# Varying a minibinder against a periplasmic or secreted lipoprotein

The target, a periplasmic or secreted lipoprotein, presented a surface of strands and loops rich in arginine, histidine and threonine, beside a helix with small, partly nonpolar side chains. A helical minibinder of 94 residues covered both regions.

Target sequence: MRLPRNLSGQRLIYLLKIFGYQVTRQTGSHIRLTTLEMGEHHMTIPQHNALRVGTLSVILTDVAQHFQMSKEEVIEQLFKDEP

Starting binder: NNYPKWLQKFMKELLKFFSGEITKEEFEKYLKTNLTKEELVIGFNTFVQYLSSLSDKEFDKITNKEADQSFDFDEYDNIETSDEEEEEFVSILQ

Folding the sequences together gives this model.
Amino acid sequence: MRLPRNLSGQRLIYLLKIFGYQVTRQTGSHIRLTTLEMGEHHMTIPQHNALRVGTLSVILTDVAQHFQMSKEEVIEQLFKDEP
Amino acid sequence: NNYPKWLQKFMKELLKFFSGEITKEEFEKYLKTNLTKEELVIGFNTFVQYLSSLSDKEFDKITNKEADQSFDFDEYDNIETSDEEEEEFVSILQ
């Protein structure tokens, strides 16, 4: 599984809804997401047109840790419709 | 935590700005005088991750200050970086 290039912050926010993340706050162009699935967890996503690979990697690791999944399982669920 | 001292100071100065302890002009002078472009990218990204770690109450306390509403730190998030700079950013946050 490869991380997508040119993934926008808005696209990632949309995809993260499959894990129950909803927009709860905003500061500047940064969006705070909150999920209650498997406990309360927050993340902050920049609304950039293309997320940095390192930023995306950290975000996916945080999701994986919260949901007790491997990072690869998270990638597979989020990006299964990607080529 | 285990942040380098320059980053600890950056985080402290940014929080002083959000609290109103220093002005926008004082904070911007600190940035210009003390940090490289690469350090600014790392510093603001670190602050974003710090915000992610906060409860809603803590987040609201920091972000609802009057001074915060005029500062556009997104300008620093969009700076182009090399793969080496990106790897440094990830290693500091891990």

All structures and reported effects were computed by prediction, and none was measured.

Initially, the binder's third and fourth helices lay against target Arg25, Arg32 and Thr44, its sixth helix met target His30, and its seventh reached target Arg52 and Gly54. Each variant was built from and compared with the incumbent, the best design up to that point.

## Val48Gln/Phe59Asp

With Val48Gln/Phe59Asp, predicted affinity for the target worsened sharply. Binder Val48 had rested against target His30 and Thr44, and Phe59 against target Arg25, Thr27 and Arg32. The variant could not be placed reliably, leaving its contacts unknown. Aspartate might seem a natural partner for arginines, but it offers none of a ring's broad packing surface, and either polar replacement could have been costly.

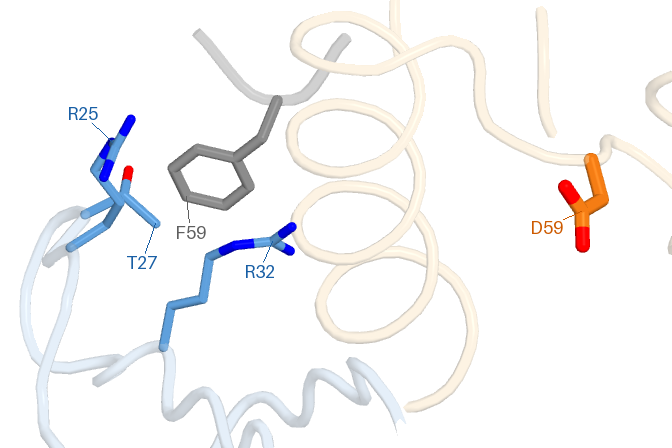
Phe59Asp laid onto the earlier pose, with the old side chain gray, the new one orange, and target Arg25, Thr27 and Arg32 blue. Throughout, dashed lines are the polar contacts of just the one model drawn; some don't hold up in repeat predictions, and the text doesn't count them.

## Leu51Asn/Asp60Phe

The Leu51Asn/Asp60Phe mutant was expected to bind far less avidly than the incumbent. The backbone of binder Leu51 had hydrogen-bonded to target Arg32, while Asp60 had formed a salt bridge with target Arg25. No dependable arrangement emerged. Phenylalanine cannot keep that charge pairing, and asparagine is a poor helix former, so both may have contributed.

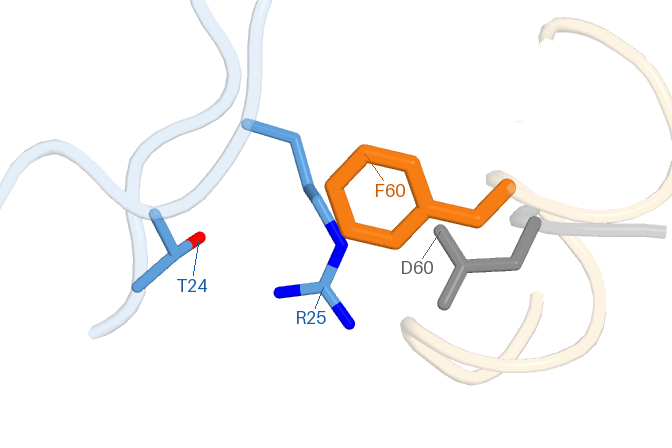
Asp60Phe laid onto the earlier pose, beside target Thr24 and Arg25.

## Leu51Ile/Phe73Tyr

Leu51Ile/Phe73Tyr was flagged for a large predicted affinity loss. Binder Phe73 had leaned on target His30, with Leu51 making its backbone bond to target Arg32. The new complex was too uncertain to show why such conservative mutations fared badly. Branching near the helix backbone or an awkwardly buried hydroxyl were both possibilities.

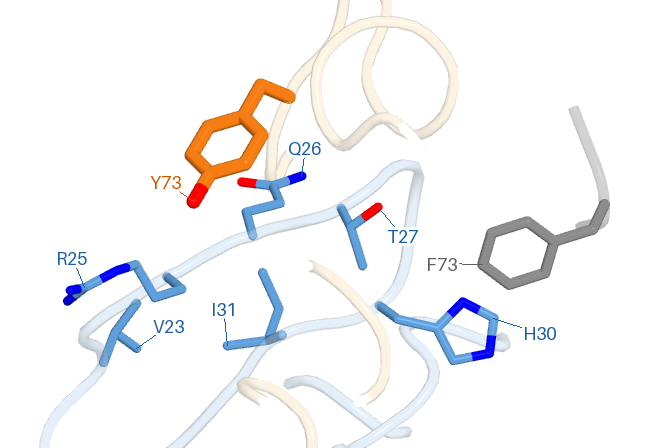
Phe73Tyr superimposed on the earlier pose, near target Arg25, Thr27 and His30.

## Ser52Thr/Asp56Tyr

For Ser52Thr/Asp56Tyr, computed affinity fell steeply. Binder Ser52 had touched target Met43 and hydrogen-bonded to both the backbone and side chain of target Thr44. Binder Asp56 had paired with target Arg32, although near the like charge of target Glu40. The variant had no trustworthy placement. An extra methyl may have crowded the serine's site, or losing the salt bridge may have outweighed any relief from repulsion.

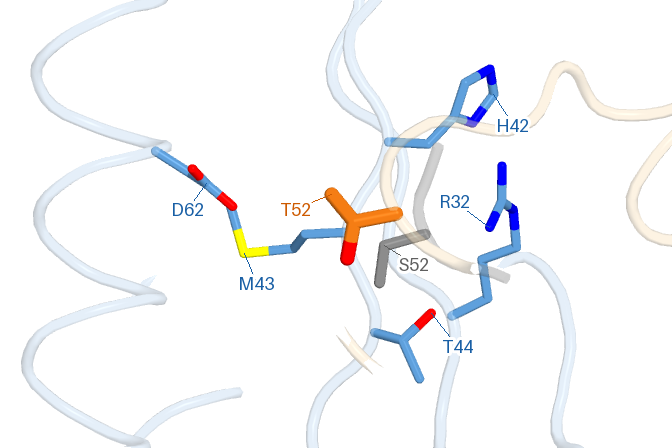
Ser52Thr among target Arg32, His42, Met43 and Thr44.

## Val48Ile/Asp77Glu

The Val48Ile/Asp77Glu mutant was predicted to bind more avidly, and it became the incumbent. Binder Ile48 kept valine's contact with target Thr44 and exchanged target His30 for Pro46. Binder Glu77 retained aspartate's hydrogen bond to target His30 and added another to target His48. Each side chain grew by a carbon without changing character, suggesting that extra reach helped, though neither mutation was tested alone.

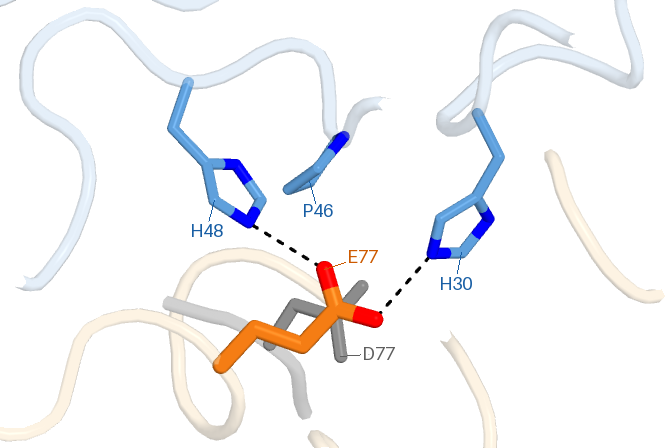
Asp77Glu with target His30, Pro46 and His48.

## Lys65Ser/Asp68Tyr

Lys65Ser/Asp68Tyr was flagged for a predicted affinity gain. In a binder loop, Ser65 gave up lysine's contact with target Thr27. Binder Asp68 had hydrogen-bonded to target Thr27, Ser29 and His30; tyrosine let go of Ser29 but both bonded to and packed against the other two. Binder Leu51 also gained contact with target His30. A ring with a polar tip plausibly suited this patch, and both mutations were carried forward.

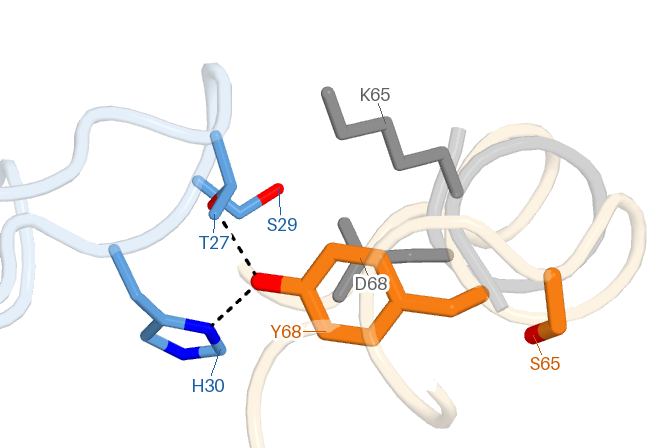
Asp68Tyr and Lys65Ser near target Thr27, Ser29 and His30, with the old binder laid onto the new pose.

## Ser52Val/Tyr68Leu

With Ser52Val/Tyr68Leu, modelled affinity dropped far below the incumbent's. The mutations removed the hydroxyls through which binder Ser52 had engaged target Thr44 and binder Tyr68 had engaged target Thr27 and His30. No credible binding geometry remained. As with threonine earlier, a branched side chain may have fitted poorly at binder position 52.

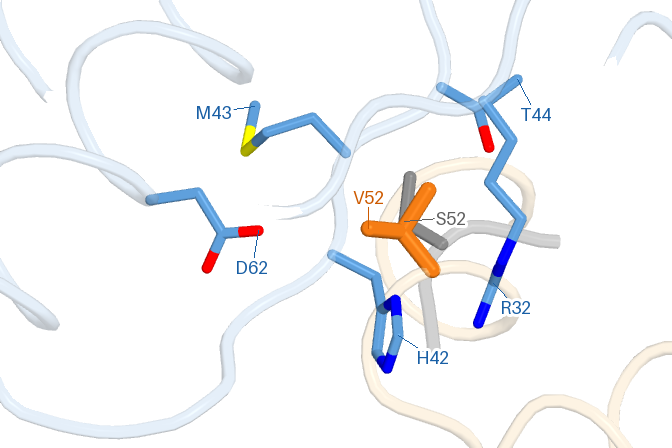
Ser52Val beside target Arg32, His42, Met43 and Thr44.

## Phe59Tyr/Tyr68Phe

The Phe59Tyr/Tyr68Phe mutant was expected to bind less avidly than the incumbent. Binder Tyr59 stayed against target Arg25 and Arg32 and gained a hydrogen bond to target Thr27. Binder Phe68 kept only its packing with that threonine, and Ser52 lost part of its bonding to target Thr44. The hydroxyl was apparently more useful at binder position 68 than at 59.

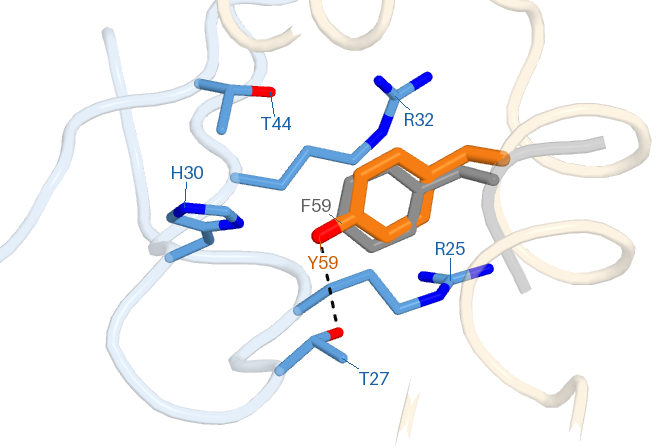
Phe59Tyr with target Arg25, Thr27 and Arg32.

## Tyr68Met/Phe73Trp

Tyr68Met/Phe73Trp drew a flag for a predicted affinity loss. Binder Met68 only grazed target Thr27 and His30, where tyrosine had made hydrogen bonds. Binder Trp73 remained on target His30 but, despite its size, no longer met target Ser29. Nonpolar bulk seemed a poor substitute for a close, polar fit.

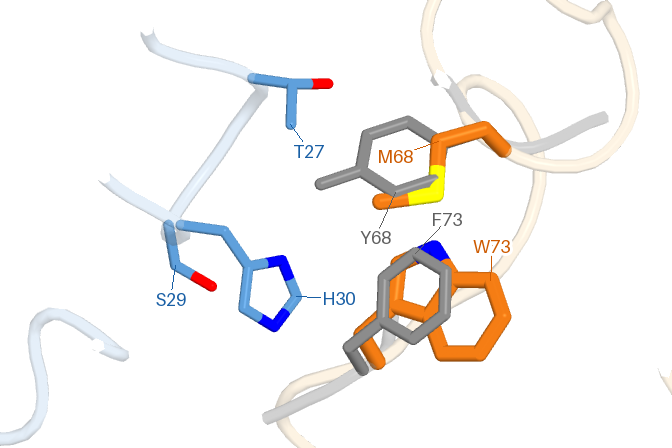
Tyr68Met and Phe73Trp around target Thr27, Ser29 and His30.

## Leu51Arg/Asp83His

For Leu51Arg/Asp83His, predicted affinity worsened greatly. Binder Arg51 preserved leucine's contacts and even added a hydrogen bond to target His30, while His83 lost aspartate's faint contact with target Arg5. Elsewhere, binder Ile48 parted from target Pro46, and Val41 from target Arg52. These changes hardly explained so large a drop, but a more positive binder may have been ill suited to an arginine-rich surface.

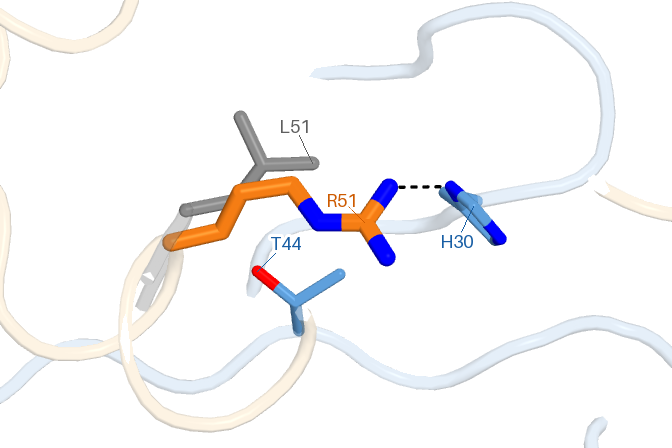
Leu51Arg next to target His30 and Thr44.

## Glu77Tyr/Phe89Asn

The Glu77Tyr/Phe89Asn mutant was predicted to bind about as well as the incumbent, which was retained. Binder Tyr77 kept the hydrogen bond to target His30 and traded target His48 for packing against His30 and Pro46. Binder Asn89 abandoned phenylalanine's place on target Gly54 and Thr55, only brushing target Arg5. The binder shifted, and its Asn45 met target Thr55, so gains may have offset losses.

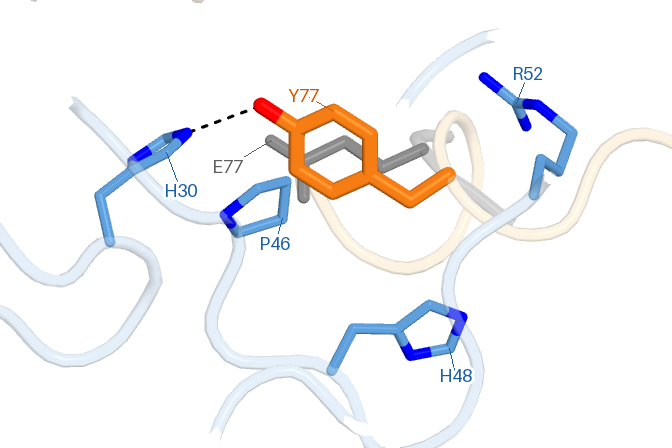
Glu77Tyr among target His30, Pro46, His48 and Arg52.

## Gln49Val/Leu93Val

Gln49Val/Leu93Val was flagged for a computed affinity gain and became the incumbent. Both original side chains had lain against target Val58. Binder Val93 still did, Val49 only skimmed it, and binder Phe89 now reached it too. The smaller residues may have made room for that ring, although the effect could not be assigned to either mutation.

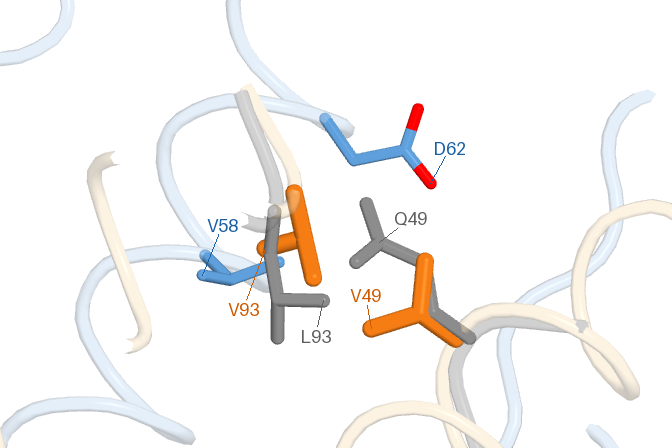
Leu93Val and Gln49Val near target Val58 and Asp62.

## Ile48Glu/Thr81Asp

With Ile48Glu/Thr81Asp, predicted affinity declined. Binder Glu48 still met target Pro46 but lost target Thr44. Binder Asp81 replaced threonine's hydrogen bond and packing at target Arg52 with a salt bridge, while binder Asn78 disengaged from target His48. The new charge pair seemingly could not repay the lost contacts or the cost of an acid in a packing position.

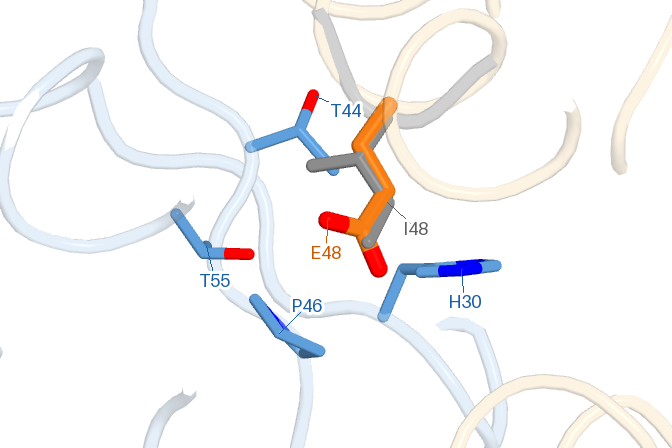
Ile48Glu with target His30, Thr44, Pro46 and Thr55.

## Ile48Glu/Ile79Leu

The Ile48Glu/Ile79Leu mutant was expected to bind less avidly than the incumbent. Binder Glu48 touched target His30 and Pro46 but again missed Thr44, whereas binder Leu79 preserved the backbone bond to target Arg52. Both glutamate variants also separated binder Phe47 from target His30, which pointed toward the shared mutation without isolating it.

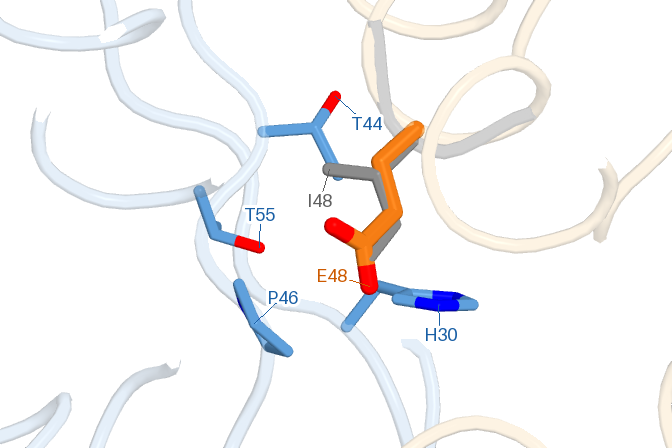
Ile48Glu in this variant, beside target His30, Thr44, Pro46 and Thr55.

## Ile48Tyr/Phe73Ala

Ile48Tyr/Phe73Ala was flagged for a severe loss of modelled affinity. Binder Tyr48 left target Thr44 and Pro46 for His30, and binder Ala73 kept none of phenylalanine's hold on target Ser29 and His30. Binder Phe47 and Leu51 also came away from that histidine. Adding a ring at one position while removing another probably upset the whole cluster.

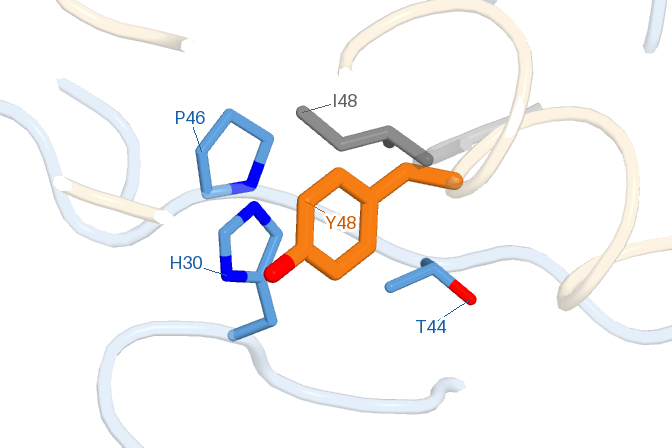
Ile48Tyr near target His30, Thr44 and Pro46.

## Leu54Tyr/Ile79Val

For Leu54Tyr/Ile79Val, computed affinity worsened by a wide margin. Both binder loop positions kept their backbone bonds, 54 to target Arg32 and 79 to target Arg52. Binder Leu51 lost contact with target His30, but binder Glu77 gained packing there. The contacts did not account for the outcome.

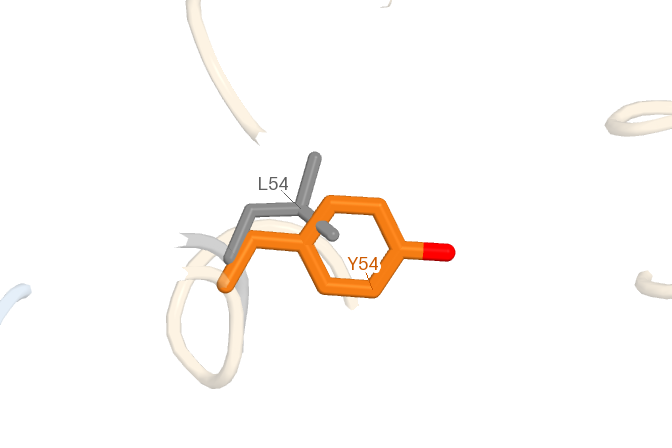
Leu54Tyr, with no target residue close enough to be drawn.

## Glu80Asp/Thr81Val

The Glu80Asp/Thr81Val mutant was predicted to bind much as the incumbent did, and it was not kept. Neither acid at binder position 80 engaged the target consistently. Binder Val81 lost threonine's hydrogen bond and scarcely reached target Arg52, while binder Asp74 gained a bond to target His48. The threonine's contribution appeared modest or replaceable.

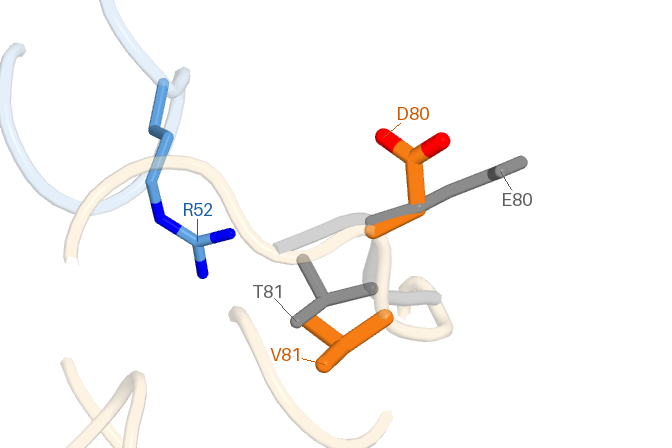
Thr81Val and Glu80Asp with target Arg52.

## What the predictions favored

The best design carried Val48Ile/Gln49Val/Lys65Ser/Asp68Tyr/Asp77Glu/Leu93Val. It had a confidently modelled interface and was predicted to bind far better than the start.

Final binder: NNYPKWLQKFMKELLKFFSGEITKEEFEKYLKTNLTKEELVIGFNTFIVYLSSLSDKEFDKITNSEAYQSFDFDEYENIETSDEEEEEFVSIVQ

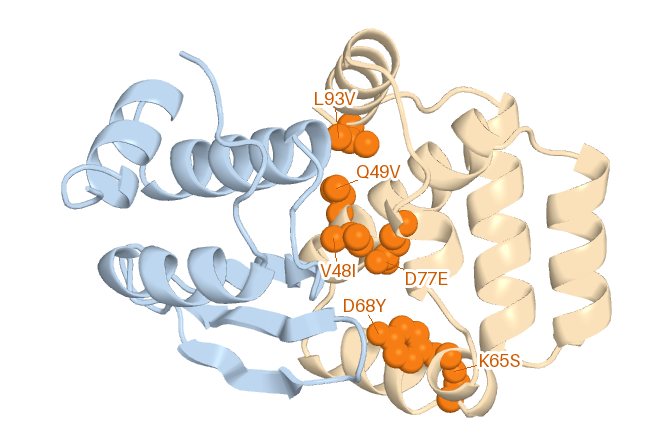
The whole final complex, with the target pale blue, the binder pale orange, and side chains that differ from the start as orange spheres.

Because mutations came in pairs, preferences at single positions remained inferences. Over target Thr44 and its neighbors, the predictions favored aliphatic Ile48 and Leu51 with a small, hydrogen-bonding Ser52. Around target Thr27, His30 and His48, they favored aromatic packing combined with polar reach, supplied by binder Tyr68, Phe73 and Glu77.

The target's arginines were matched by acids: binder Asp56, Asp60, Asp83 and Glu86 paired with target Arg32, Arg25, Arg5 and Arg52, respectively, while binder Phe59 lay across target Arg25 and Arg32. Near target Val58, the favored combination was compact valines at binder positions 49 and 93 alongside Phe89.

The predictions disfavored variants with polar or aromatic replacements at binder position 48, branching at 52, no hydroxyl at 68, or no acid at 56, 60 or 83. Every variant that altered binder Leu51, Leu54, Phe59 or Phe73 also fell behind, even when the change looked conservative or added a hydrogen bond.